User: The target is an SMI1/KNR4 family protein from Flavobacteriales.

Target sequence: MEIKLNKELQKKLDDFLETKDAKMQEFLEILNLNEFTFSQDEINQVEKIYKENEDLYEYAYIYIGEAVIKVLGGFWSIGKFKRDEAYGYPIILAWGEDNYNPRICPDIWLYYIRINDLGKPLGDFIYTP

Starting minibinder: SERKRLEAKIEKNTKEAEAVGAELAASYANNPTPPTEEVEYLEEYKEFLKKVIKYNKRKLKKLNQ

Folding the sequences together gives this model.
């Protein structure tokens, strides 16, 4: 079942998509890395770095979504349900093999990281969602 | 704990799905064919909530093994 984004949400998604690669290049420079591998160990290290510097929120946000897509598949979209907490936030849809897998919103995962309630290292969380 | 977090999410989302169902029932009682954009939105939102509930119930079942 296909849902059409309204023009405001479509623009927010388009703007996000147009800038995410540049943000990831900036993140590589901040971390002094040549590339992201999205290995389990790298994801865990990025989680640790974010916990030590929450000003990196925007970079960690995009990194988590790119890691999900790399490991589990799916694509970027934006939260379109006004009553959902992810409304207006970039999200990942169609990840994994099950058709009932719900959207992933990196903001929500970053919140759990900040309050130490994720339950396991982020890399394990992504590799065994 | 993860168990309590999952249980709370399931309860919250189930209540929200019931509320959306009641809103849909009220809209249909006031009549429309064809559905309005708001009815189509609510139906899709309800399907989203069903997916979240099913997923979280599966995770909770695995914890109870």
């Amino acid at each position: 079942m296909e849902i059409k984004l309204n023009k405001e949400l479509q623009k927010k998604l388009d703007d996000f998509l147009e800038t995410k690669d540049a943000k990831m290049q900036e993140f590589l420079e901040i971390l002094n890395l040549n590339e992201f591998t999205f290995s389990q160990d790298e994801i865990n290290q990025v989680e640790k770095i974010y916990k030590e510097n929450e000003d990196l929120y925007e970079y960690a946000y995009i990194y988590i979504g790119e890691a999900v897509i790399k490991v589990l598949g799916g694509f970027w979209s934006i939260g379109k349900f006004k009553r959902d907490e992810a409304y207006g936030y970039p999200i990942i849809l169609a990840w994994g093999e099950d058709n009932y897998n719900p959207r992933i919103c990196p903001d929500i995962w970053l919140y759990y990281i900040r309050i130490n309630d994720l339950g396991k290292p982020l890399g394990d969380f992504i590799y065994t969602p | 704990s993860e168990r309590k977090r999952l249980e709370a999410k399931i309860e919250k989302n189930t209540k929200e799905a019931e509320a959306v169902g009641a809103e849909l029932a009220a809209s249909y009682a006031n009549n429309p064919t064809p559905p309005t954009e708001e009815v189509e939105y609510l139906e899709e939102y309800k399907e989203f909530l069903k997916k979240v509930i099913k997923y979280n119930k599966r995770k909770l079942k695995k914890l109870n093994q």

All structures and changes in binding here are predicted, not measured.

What happens with binder edits R to K at position 5, K to P at 51 and K to R at 59?

Expert: Predicted binding is greatly reduced. Binder R5 originally lies against target Y112, K51 against target Y100, and K59 grazes target T128 and P129. The variant has no reliable placement. Proline may disrupt the second helix, though no edit is isolated.

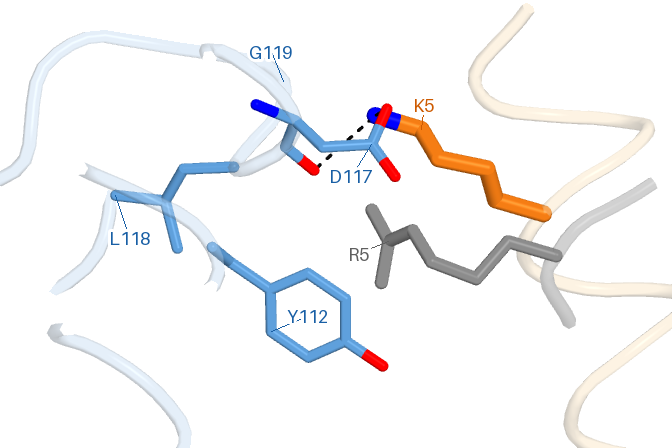
R to K at 5 near target Y112, D117 and L118, with old side chains gray, new ones orange and target residues blue. Dashes in these pictures mark polar contacts in a single prediction; some don't hold up in repeat predictions, and the text doesn't count them.

User: What about A to K at 19, V to M at 52 and K to R at 54?

Expert: Predicted binding is improved, and this becomes the parent. The longer M52 keeps target P102 and reaches R103. Binder R54 retains target Y100 and adds a salt bridge to D98. These gains may outweigh placing binder K19 near the like-charged target R83.

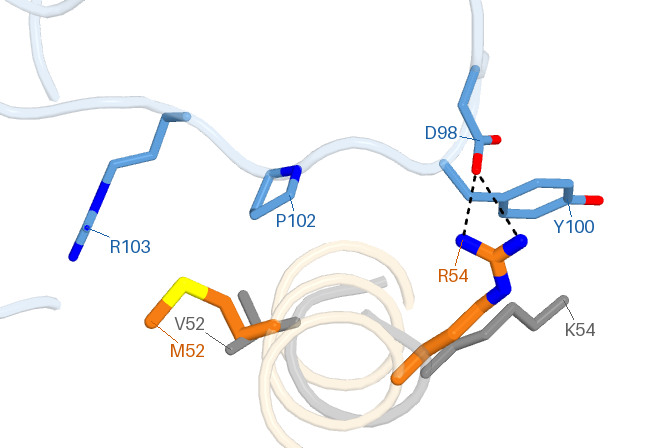
V to M at 52 and K to R at 54, with target D98, Y100, P102 and R103.

User: And R to M at 5, E to R at 44 and K to R at 51?

Expert: By the model, this variant is far less likely to bind, and its position is uncertain. In the parent, R5 hydrogen-bonds to the backbone of target D117 and L118, which methionine's side chain cannot do. Binder K51 bonds to target N99's backbone, and E44 pairs with target K80, a partner arginine would probably repel.

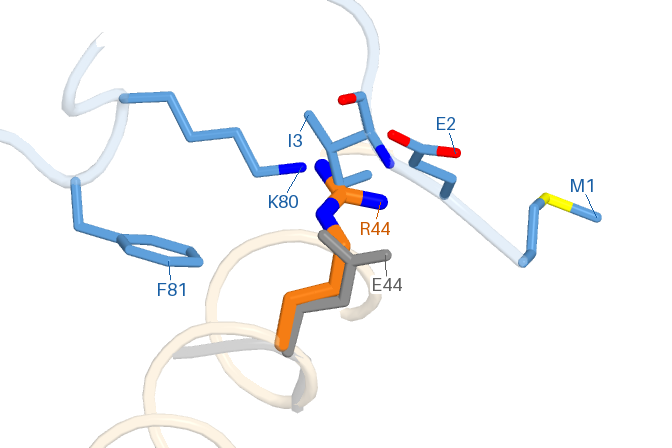
E to R at 44, overlaid on the parent's pose, near target I3, K80 and F81.

User: How about E to Y at 2 and Y to E at 41?

Expert: This comes out ahead in the prediction and becomes the parent. Binder position 2 goes from skimming target D117 to G119 to resting a ring against G119 and F125. Position 41 loses target I3 and a backbone hydrogen bond to K82, and now only brushes F81. The new aromatic contact plausibly outweighs those losses.

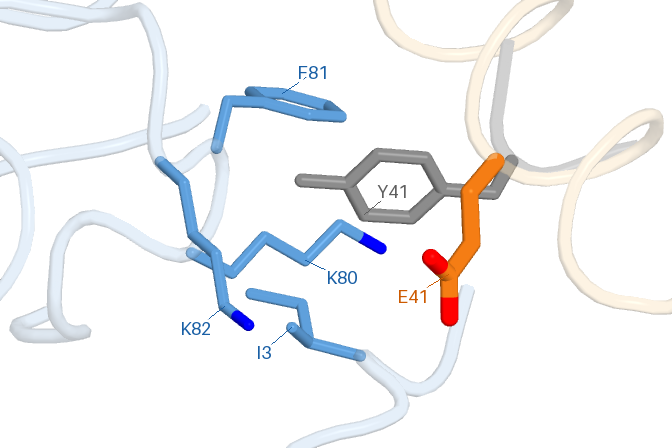
Y to E at 41, with target I3, K80, F81 and K82.

User: What follows from Y to H at 2, E to Q at 44 and F to Y at 48?

Expert: A weaker binder is expected. The smaller H2 keeps target G119 but loses F125. Binder Q44 trades the salt bridge with target K80 for backbone hydrogen bonds to M1 and I3, while Y48 adds hydrogen bonds to target D84 and R103. The added bonds apparently fail to compensate.

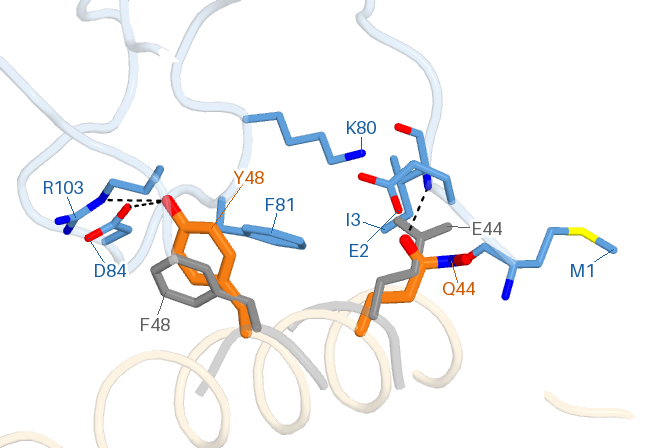
E to Q at 44 and F to Y at 48, near target K80, F81, D84 and R103.

User: And K to R at 19, L to H at 42 and R to F at 54?

Expert: Predicted binding is essentially unchanged, so the parent stays. Binder position 19 remains positive beside target R83, and 42 stays at that residue's fringe. Binder F54 leans on target Y100, which R54 only grazes in this parent, without evident benefit.

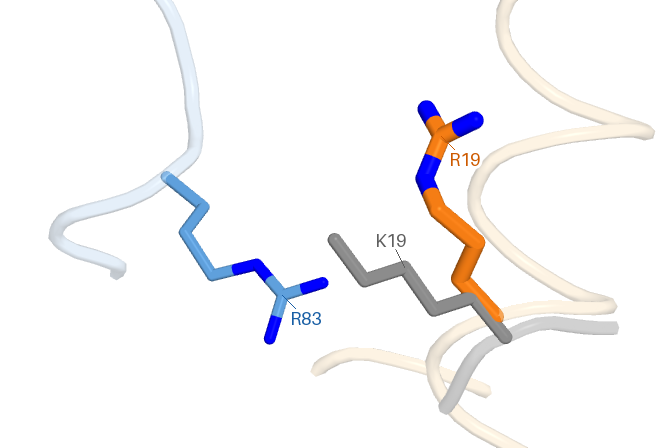
K to R at 19, beside target R83.

User: What about going back, with K to A at 19, M to V at 52 and R to K at 54?

Expert: The prediction is about level, and the parent is kept. Binder A19 removes the like charge near target R83, V52 still meets target P102, and K54 lies against target Y100. The earlier advantage of these positions does not recur, perhaps because this parent already lacks the contacts from 52 to target R103 and from 54 to D98.

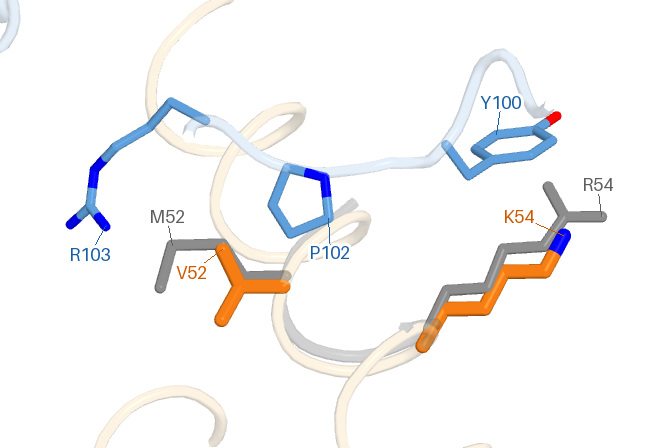
M to V at 52 and R to K at 54, with target Y100, P102 and R103.

User: How do E to Q at 44, F to R at 48 and Y to Q at 55 fare?

Expert: They come out far behind in the prediction, with no dependable pose. The edits remove the charge pairing with target K80, the ring against target F81, D84 and R103, and the ring against target W95 and P102. Polar replacements probably suit those largely nonpolar surfaces poorly, and binder R48 could repel target R103.

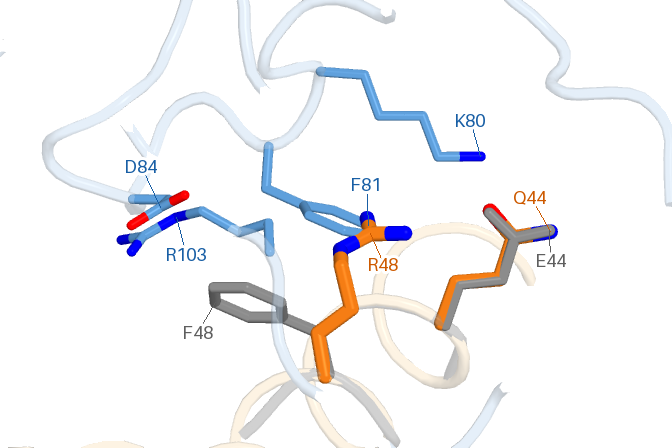
E to Q at 44 and F to R at 48, overlaid on the parent's pose, near target K80, F81 and R103.

User: What about E to L at 40, F to A at 48 and K to Q at 59?

Expert: The variant is expected to be a stronger binder and becomes the parent. Binder L40 finds a hydrophobic partner in target I3, where glutamate had no stable contact. Binder A48 keeps only target F81, but neighboring Y45 gains target D84. Binder Q59 gives up a backbone bond to target T128 and eases off P129, while removing a positive charge near K120. Added packing and less repulsion could both contribute.

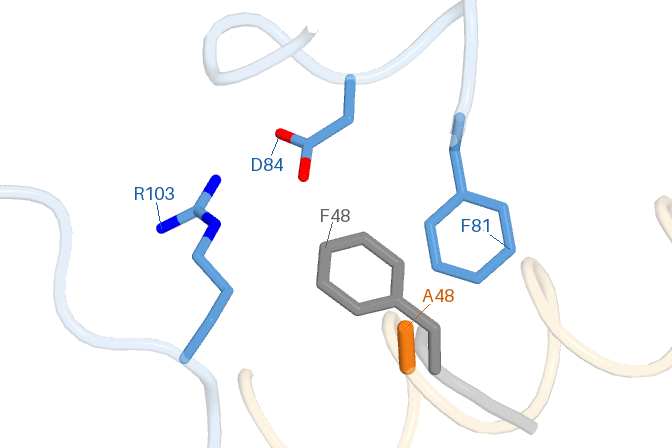
F to A at 48, with target F81, D84 and R103.

User: And R to K at 5 with Q to M at 59?

Expert: Predicted binding is sharply reduced. Binder K5 keeps target Y112 and pairs with E85, but loses the packing against L118 and the backbone bonds to D117 and L118. Binder K9 also leaves target Y112. Since M59 gains contact with target F125 and P129, losing arginine's multiple hydrogen-bond donors seems the likelier cause.

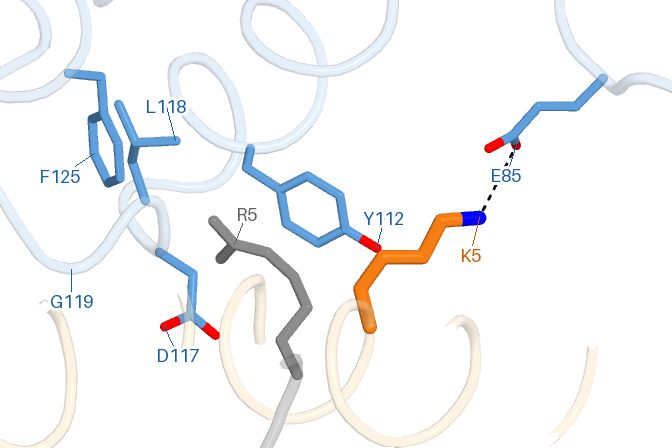
R to K at 5, with target E85, Y112, D117 and L118.

User: What of Y to R at 2, E to L at 37 and Q to M at 59?

Expert: The model makes this less likely to bind. Binder R2 loses target F125 and puts a positive charge beside K120. Binder L37 settles closer against target I3, while M59 only skims target P129. Exchanging a ring for a repelling charge is a plausible cost.

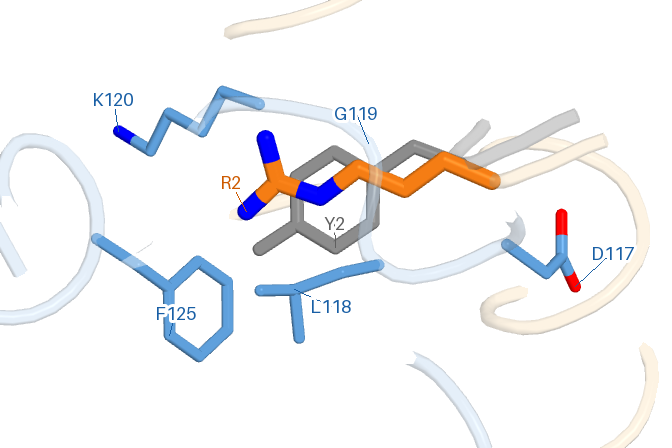
Y to R at 2, near target G119, K120 and F125.

User: How about E to Q at 41, Y to R at 45 and R to M at 54?

Expert: A much weaker binder is expected, with no trustworthy placement. Binder positions 41 and 54 touch the target only lightly in the parent, whereas Y45 covers target F81, R83 and D84 and bonds to R83's backbone. Replacing that ring with a positive charge beside target R83 is the main suspect.

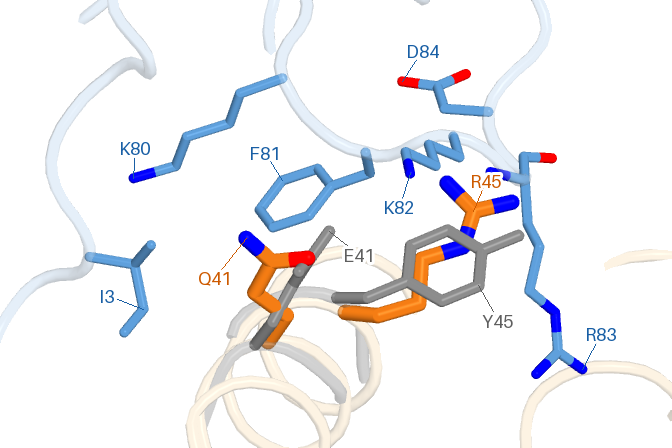
Y to R at 45 and E to Q at 41, overlaid on the parent's pose, near target F81, R83 and D84.

User: And Y to I at 2, M to F at 52 and R to L at 54?

Expert: This falls behind in the prediction. Binder I2 keeps target G119 and K120 but misses F125, suggesting that hydrophobicity without tyrosine's reach is insufficient. Binder F52 adds target R103 to its P102 contact, and L54 remains marginal at target Y100. Binder Y55 also loses target P129.

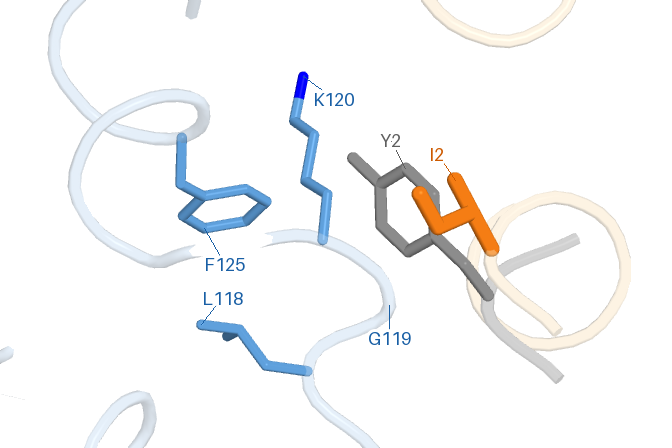
Y to I at 2, with target G119, K120 and F125.

User: What happens with V to F at 20 and E to T at 41?

Expert: Predicted binding is reduced. Binder F20 presses against target R83 and T41 against target I3, both formerly glancing contacts. However, binder E16 loses its salt bridge to target R83, and binder R5 and K9 lose packing against target L118 and Y112, respectively. The bulky ring may unsettle the first helix's fit.

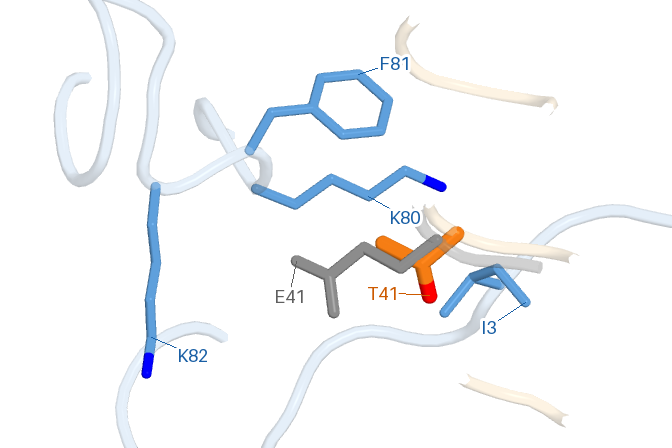
E to T at 41, near target I3, K80 and F81.

User: What about R to Q at 5, Y to F at 45 and Q to P at 59?

Expert: The variant is less likely to bind, by the model. Binder Q5 keeps target Y112 and the backbone bond to D117 but loses L118. Binder F45 preserves the packing but lacks a hydroxyl to bond with target R83's backbone. Binder P59 makes no lasting contact and may distort the helix, as binder Y55 and K62 both lose target P129.

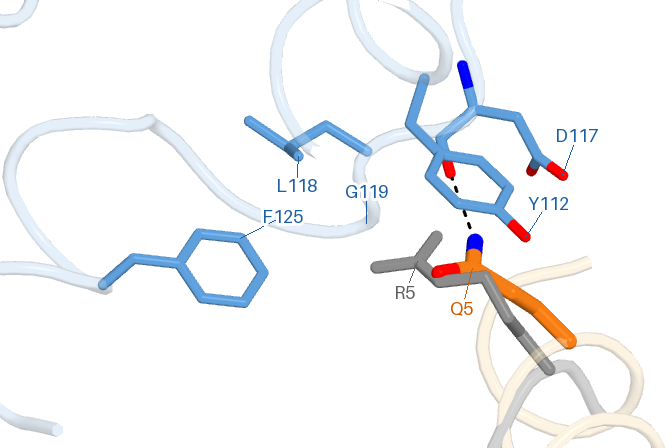
R to Q at 5, with target Y112, D117 and L118.

User: And Y to M at 45 with Q to L at 59?

Expert: Predicted binding is reduced. Binder M45 retains target F81 and R83 but loses D84 and the backbone hydrogen bond, while L59, already peripheral as glutamine, only brushes target K120. A flexible hydrophobic chain seems an incomplete substitute for tyrosine.

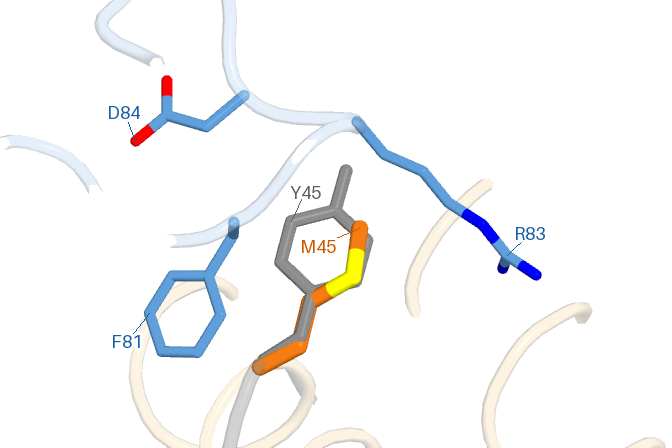
Y to M at 45, with target F81, R83 and D84.

User: Which design is best overall, and what does this target want?

Expert: The best is the parent that gained L40, A48 and Q59, also carrying Y2, K19, E41, M52 and R54. Its predicted binding is greatly improved over the start, with a confidently modelled interface.

Final sequence: SYRKRLEAKIEKNTKEAEKVGAELAASYANNPTPPTEEVLELEEYKEALKKMIRYNKRQLKKLNQ

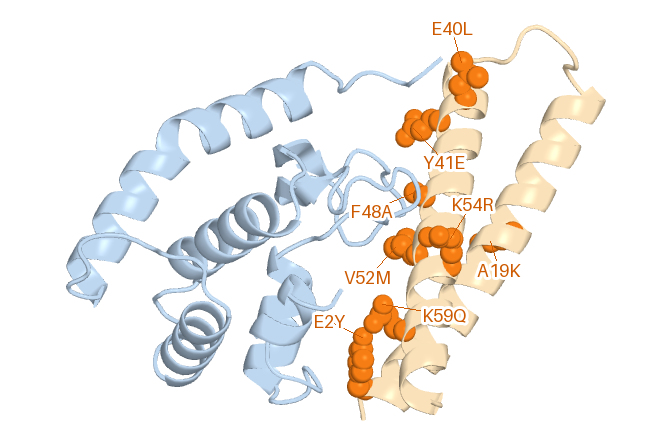
The final complex, with the target pale blue, the binder pale orange and changed side chains as orange spheres.

On the binder's first helix, the predictions favor tyrosine at 2 reaching target F125, arginine at 5 bonding to the backbone of target D117 and L118, and glutamates at 16 and 23 pairing with target R83. On the second, they favor leucine at 40 against target I3, glutamate at 44 beside target K80, tyrosine at 45 across target F81 to D84, and tyrosine at 55 against target W95 and P102. Alanine suffices at binder position 48, and 19, 52 and 54 tolerate some variety.

Because edits come in groups, individual roles remain inferences. The predictions argue against helix prolines, against replacing binder Y2, R5 or Y45 even conservatively, and against positive charges at binder positions 2, 44, 45 and 48, which face the target's lysines and arginines.